Target, the reactive intermediate/imine deaminase of Nitrospina sp. (possibly a single domain of it): MEMVTGSIEIETEKVLQNLEAILMKDGLNLTHVIKTTVYLSDLGDFSKMNQVYEKFFADNRPARACVQVAALPKGAKVEIDAIAHS

Starting binder, an antibody Fv: VH: QVQLVQSGAEVKKPGASVKVSCKASGYTFTDGLISWVRQAPGQGIEWMGWIDPDSDETNYAQKVQGRVTMTTDRSTSTAYMDLRSLRSDDTAVYYCARRYYGDSGSDGPYEGMDVWGQGTTVTVSS VL: DVVMTQSPLSLPVTLGQPASISCRSSQSLVGGYARRALNWFQQRPGQSPRRLIYKVSTRASGVPDRFSGSGSGTDFTLKISRVEAEDVGFYYCMQGWLLSYTFGGGTKVEIK

In silico complex, binder last:
């Protein structure tokens, strides 16, 4: 199985938990994030993606762009990049 | 109203397999994970894995990796846990539990297992 | 893996008195979602577990206000302000970081 499969909620959760894990290895956490870019394969998923996203950024709201893309690697529904500052 | 109803007790010999069912009702079955946990007699709770009914993605605990298969039947809103190569230390009560994606409170339910099945006793004895 | 350690293992209490249960994680649960993944469950004798507390301190629907949760980092506490007879049973903490769940070993609450 080479394709990413999962609901948009689980994919968003995995992306954000992985981001948090990476930050924690550097002594940071999500409150240090100042910018995110959310890539969706389908903007129809925005509401469900955002429901999860808001739980992770409840204590700190970075600047955010969200765009639809033609495709994401391995058929993913979402990717999220972040910029963090210590 | 939200319910998870599990299949009945099983008695098995070492080396056999067991398949426990968990029928969901009162919510949209694909809007949450189904986790499986077990509790050996007089012991605490051990997580075995989860399945996402929407995608059939699974995540198994390392202790049972290779011996467990979790599946769903979306047409009947039923989750299944199949445990193979049974040993006496697999004797336990097995529970299914839901992790719902929807908002069940002001901050939502993503933190875990809000509804539990009644449990299925599996006894493995020679 | 994250290990959750509960204390005490057994907690005999007098009716109407407070009870306090501790849960310690082997890794800090700081940060947004990781902190929010700390839950407490109650298992009455002969029953399935039910969720009492999620997100460290939020009571689940139908849970009396005598139950409260607190903590951060590695140390978390469940308190019962006035123990009632129906509170007898086992209590478990659980974390769900990285979608991999770990339960504490449990605490038996009983009336002495």

The site is mostly helical, spanning target residues E9 to M24 and Q51 to F56, with loops at T5 to S7 and G27 to N29. Binder residues are marked HC for the heavy chain or LC for the light chain, and unmarked residues are the target's. Numbering runs sequentially along each chain and follows no antibody scheme. Every structure here is a model, and every effect on binding is predicted by a computed interface score rather than measured.

At the start, CDR-H2 meets G6, S7 and K14, while CDR-H3 reaches E9, I10, E13 and K55. CDR-L1 stretches from E20 across to D59, and CDR-L3 lies against E13, K14 and Q17. Each mutant is made from and compared with the reference, the best design so far, which is initially this Fv.

With HC D52S, in CDR-H2, the modelled interface is essentially unchanged, and the reference stays. The aspartate hydrogen-bonds to S7, whereas the shorter serine cannot be placed reliably, so the contacts do not explain why the score holds.

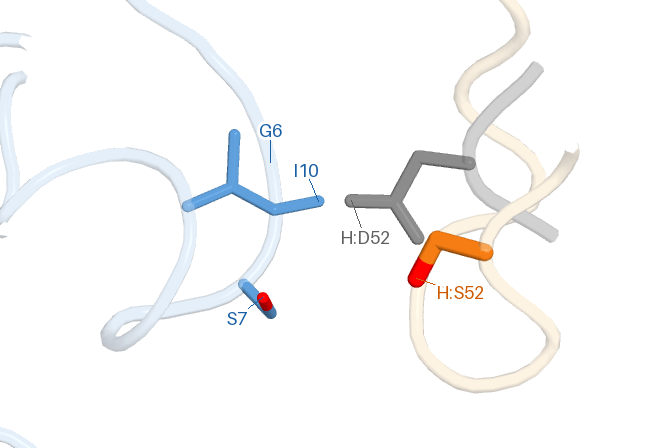
HC D52S beside G6, S7 and I10, with the old side chain in gray, the new one in orange and target residues in blue. In every panel, a dashed line is a polar contact in that particular model; the text goes by what most predictions agree on, which may be fewer bonds.

When HC E57F, LC A34G and LC L98R are made together, the modelled interface deteriorates. In the reference, HC E57 in CDR-H2 forms a salt bridge with K14, LC A34 in CDR-L1 grazes E20, and LC L98 in CDR-L3 rests on Q17 and bonds to it through the backbone. The mutant's pose is uncertain. Losing the charge pair is a plausible cost, but the three effects cannot be separated.

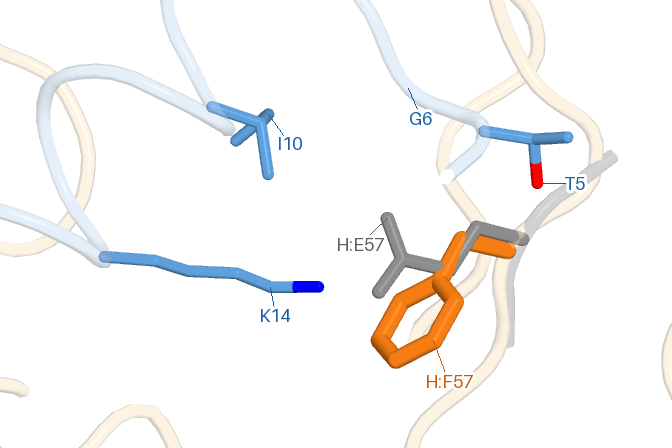
HC E57F near T5, G6, I10 and K14, with the mutant laid onto the reference pose.

HC E111Y, in CDR-H3, is far superior by the score and becomes the reference. The glutamate has no stable contact, and the tyrosine only brushes K55. So light a touch hardly explains the gain; removing an unpaired charge or steadying the loop may contribute.

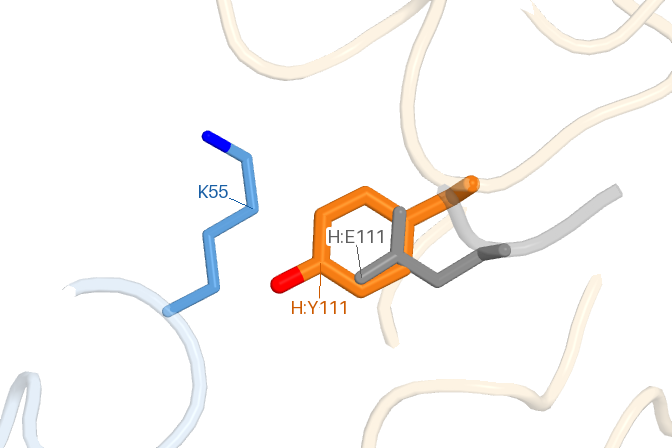
HC E111Y next to K55.

LC L99I, in CDR-L3, makes the modelled interface deteriorate sharply. Leucine lies against I10, E13 and K14, while isoleucine keeps only K14. LC L98 shifts its packing from Q17 to I10 and E13, and LC Y33 loses its hold on E13. Branching closer to the backbone apparently fits this helix face poorly, despite similar hydrophobicity.

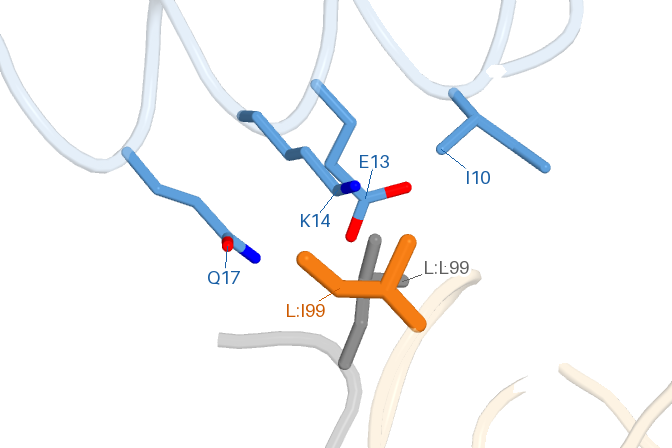
LC L99I among I10, E13, K14 and Q17.

The CDR-H3 mutant HC Y101R is far inferior by the score. The tyrosine covers E9 and I10 and hydrogen-bonds to E13, and no dependable pose emerges with arginine. Even beside two glutamates, a positive charge seems a poor substitute for the ring and its hydroxyl.

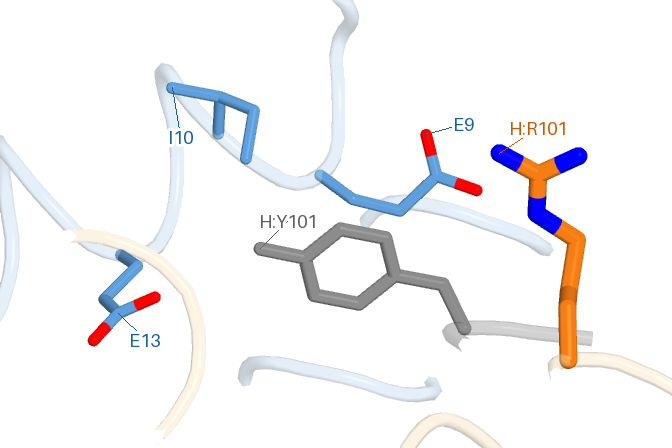
HC Y101R with E9, I10 and E13.

The modelled interface deteriorates greatly with HC Y110E, also in CDR-H3. The tyrosine leans on K55. Glutamate could in principle pair with that lysine, but the mutant has no trustworthy placement, which suggests that a broad packing surface is worth more here than an opposite charge.

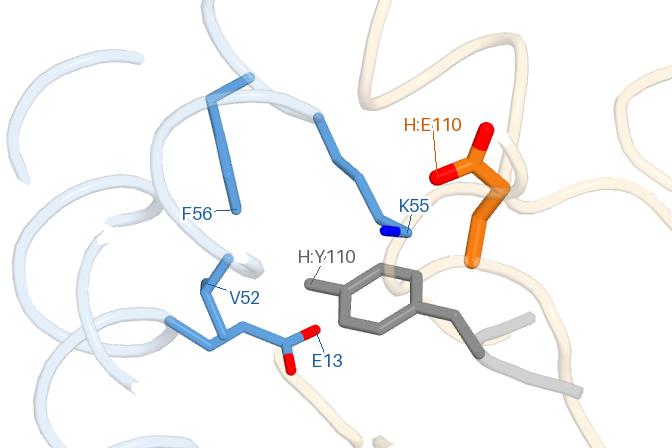
HC Y110E superimposed on the reference pose, near E13, V52, K55 and F56.

HC G102L, in the same loop, is inferior by a wide margin in the score. The glycine just reaches Q51, and the leucine's contacts cannot be assigned with confidence. There may be little room here, or the loop may need backbone angles that glycine adopts most easily.

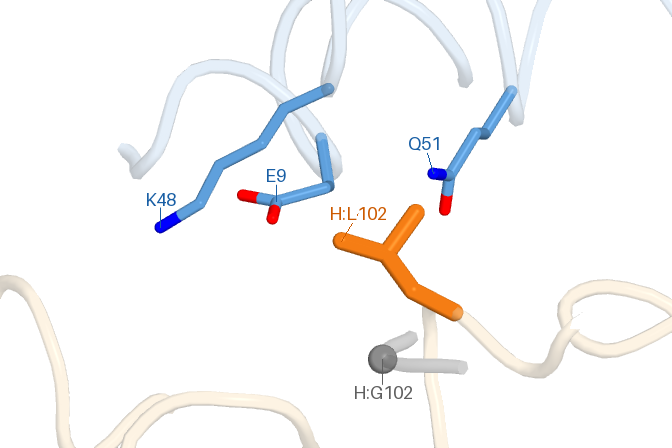
HC G102L near E9, K48 and Q51.

Combining HC S55D, LC S28A and LC L98I causes the modelled interface to deteriorate markedly. In CDR-H2, HC D55 keeps the serine's contact with G6 and adds a hydrogen bond to its backbone. LC position 28, in CDR-L1, has no lasting contact either way. LC I98 still meets Q17 but loses the backbone hydrogen bond, and LC Y33 slips off Q17, while LC R35 gains a salt bridge with D59. The losses around Q17 may outweigh the new polar contacts, though no single mutation can be blamed.

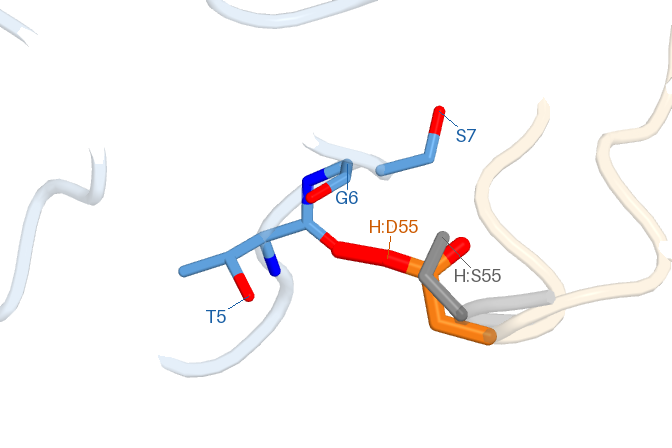
HC S55D beside T5, G6 and S7.

By the score, LC G31R in CDR-L1 is far inferior. The glycine skims E20 and N29, and the arginine mutant settles into no clear pose. Its bulk probably crowds this close approach, whatever attraction E20 offers.

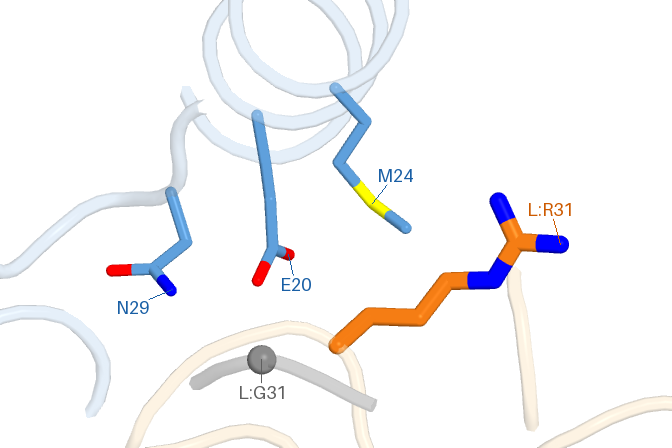
LC G31R with E20, M24 and N29.

Under the CDR-L1 charge reversal LC R36E, the modelled interface deteriorates severely. The arginine hydrogen-bonds to the K55 backbone and forms a salt bridge with D59. The glutamate's position is uncertain, but beyond giving up those contacts it would likely be repelled by D59.

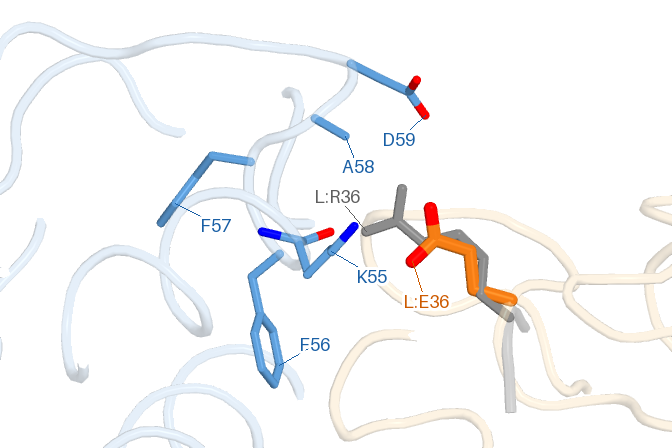
LC R36E alongside K55, F56, F57, A58 and D59.

With HC D31N, in CDR-H1, the modelled interface improves, and the mutation joins HC E111Y in the reference. The aspartate pairs with K48 but also sits close to the like charge of E9. Asparagine, neutral and similar in size, merely touches E9. Relief of that repulsion appears to outweigh losing both the salt bridge and the packing of LC Y33 against E13.

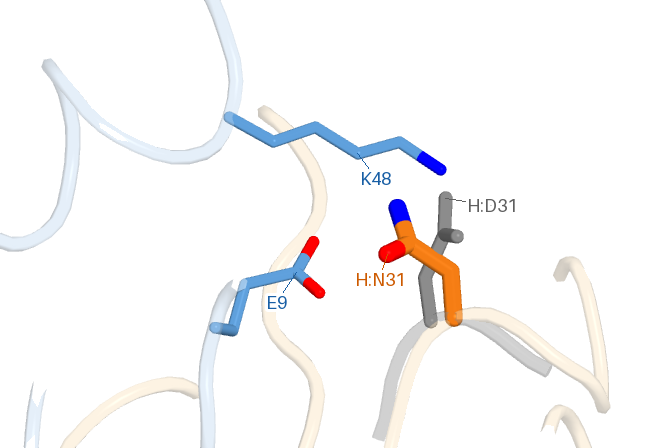
HC D31N near E9 and K48.

LC Y33I, in CDR-L1, proves far inferior by the score. Tyrosine spans Q17 and F56, whereas isoleucine reaches only F56. Elsewhere, HC Y111 comes off K55 and HC D54 ends up near the like-charged E9. The ring's reach seems to help seat the binder across both helices.

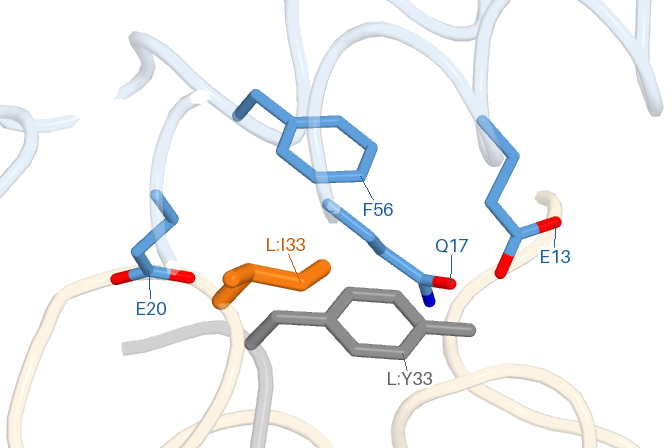
LC Y33I among E13, Q17, E20 and F56.

In the mutant carrying HC Y111E, LC G32R and LC R36S, the modelled interface deteriorates steeply. Beforehand, HC Y111 rests on K55, the LC G32 backbone bonds to E20, and LC R36 bonds to the K55 backbone; afterwards the pose is unreliable. Undoing the favorable HC E111Y probably contributes, but the share of the two CDR-L1 mutations is unknown.

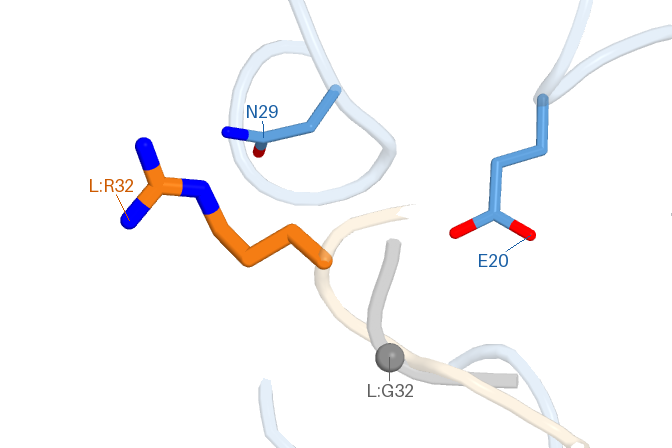
LC G32R beside E20 and N29.

HC R99Q, in CDR-H3, leaves the design far inferior by the score. The arginine forms a salt bridge with E13, which the shorter, neutral glutamine cannot reproduce. The mutant cannot be positioned with confidence, consistent with that charge pair acting as an anchor.

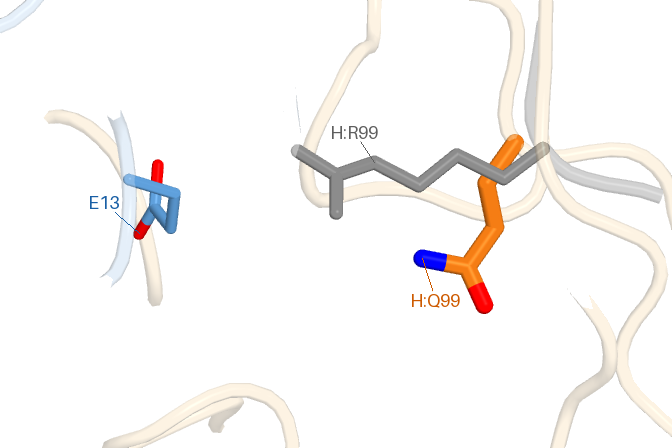
HC R99Q next to E13.

LC G31S is about level with the reference by the score and is not carried forward. Where glycine only grazes E20, serine packs against it and forms a hydrogen bond, but LC G32 loses its backbone bond to the same residue. One bond seems to be traded for another, and a small side chain is tolerated where arginine is not.

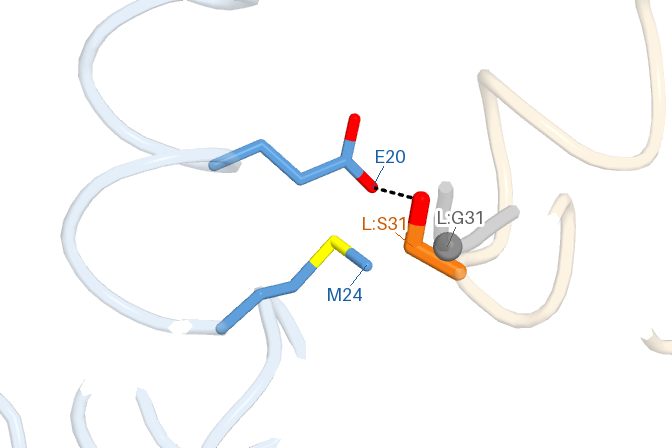
LC G31S with E20 and M24.

Together, HC E57L, HC R99N and LC V30L make the modelled interface deteriorate substantially. In the reference, HC E57 lies on G6 and pairs with K14, HC R99 pairs with E13, and LC V30 in CDR-L1 lightly touches E20 and M24. No reliable pose is found for the mutant. Removing both salt bridges is a likely cause, and the effect of LC V30L alone remains open.

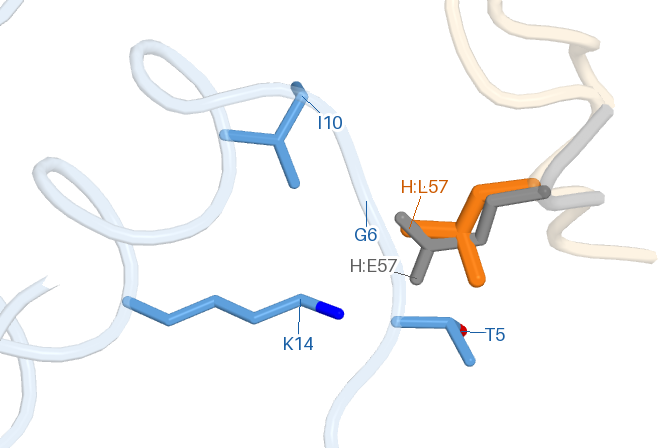
HC E57L overlaid on the reference pose, with T5, G6, I10 and K14.

The combination of HC D52E, LC V30H and LC R36S is superior by the score, and all three enter the reference. HC E52 keeps the aspartate's hydrogen bonds to S7 and its backbone, and the longer side chain also packs against S7 and I10. Where valine only brushes the target, LC H30 lies on M24, hydrogen-bonds to the L28 backbone and bonds to N29 through its own backbone. LC S36 gives up the arginine's bond to K55 and makes no stable contact. In addition, HC E57 gains a hydrogen bond to T5, and LC A34 meets M24.

The gain plausibly comes from closer engagement of both target loops, although no mutation can be credited alone. LC R36 is dispensable in this setting, which suggests that the trouble with LC R36E lies at least partly in its negative charge.

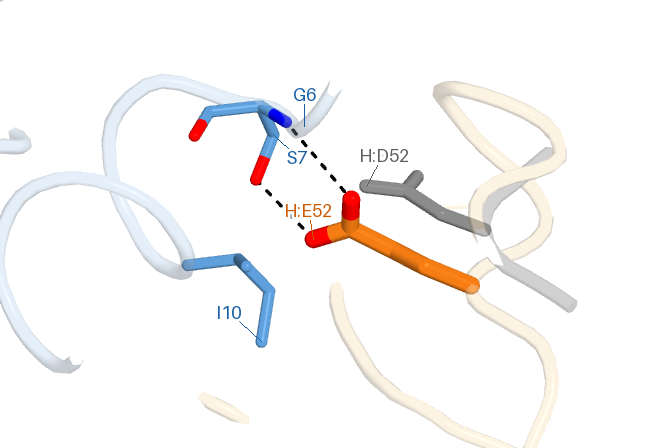
HC D52E beside G6, S7 and I10.

With HC Y111F, the modelled interface deteriorates sharply. Tyrosine lies against K55, while phenylalanine holds no steady contact. CDR-L1 also loosens: LC H30 loses its bond to L28, LC Y33 its packing with Q17, and LC A34 its contact with M24. The hydroxyl may help set the ring or the overall pose, but no hydrogen bond from it to the target is seen, so the mechanism is unclear.

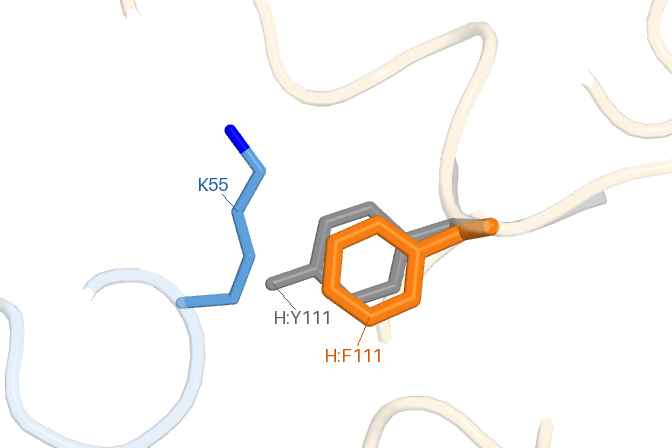
HC Y111F next to K55.

The best design overall carries HC D31N, HC D52E, HC E111Y, LC V30H and LC R36S. It is far superior to the start by the score, and its interface is predicted with confidence.

Final sequence: VH: QVQLVQSGAEVKKPGASVKVSCKASGYTFTNGLISWVRQAPGQGIEWMGWIEPDSDETNYAQKVQGRVTMTTDRSTSTAYMDLRSLRSDDTAVYYCARRYYGDSGSDGPYYGMDVWGQGTTVTVSS VL: DVVMTQSPLSLPVTLGQPASISCRSSQSLHGGYARSALNWFQQRPGQSPRRLIYKVSTRASGVPDRFSGSGSGTDFTLKISRVEAEDVGFYYCMQGWLLSYTFGGGTKVEIK

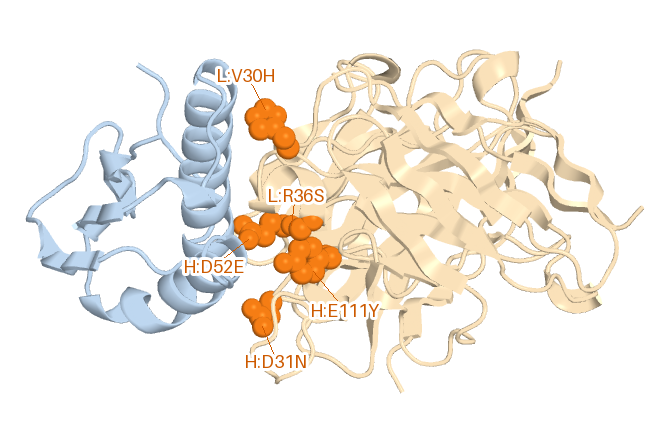
The whole final complex, with the target in pale blue, the binder in pale orange and the side chains that differ from the start as orange spheres.

At the center of this site, the predictions favor a positive partner for E13, supplied by HC R99, amid closely fitted packing. They favor tyrosines at HC 101 over E9 and I10, at HC 110 and HC 111 against K55, and at LC 33 across Q17 and F56. Leucine suits LC 99, against I10, E13 and K14. The final model also pairs HC E57 with K14 and sets LC L98 on Q17, though these positions are changed only in combinations. HC L33 and HC W50 on I10, and LC W97 on Q17, A21 and M24, add hydrophobic cover that no mutant probes.

Toward the edges, the predictions favor a neutral amide at HC 31 near E9, glycine at HC 102 and a small residue at LC 31, with the CDR-L1 backbone bonding to E20. As a set, they favor glutamate at HC 52 for S7, histidine at LC 30 for M24, L28 and N29, and serine at LC 36. They disfavor an acid at HC 31 or LC 36, bulk at HC 102 or LC 31, and charged replacements for the CDR-H3 tyrosines that meet the target. Even conservative changes call for care, since moving a methyl branch at LC 99 or removing the hydroxyl at HC 111 carries a large predicted cost.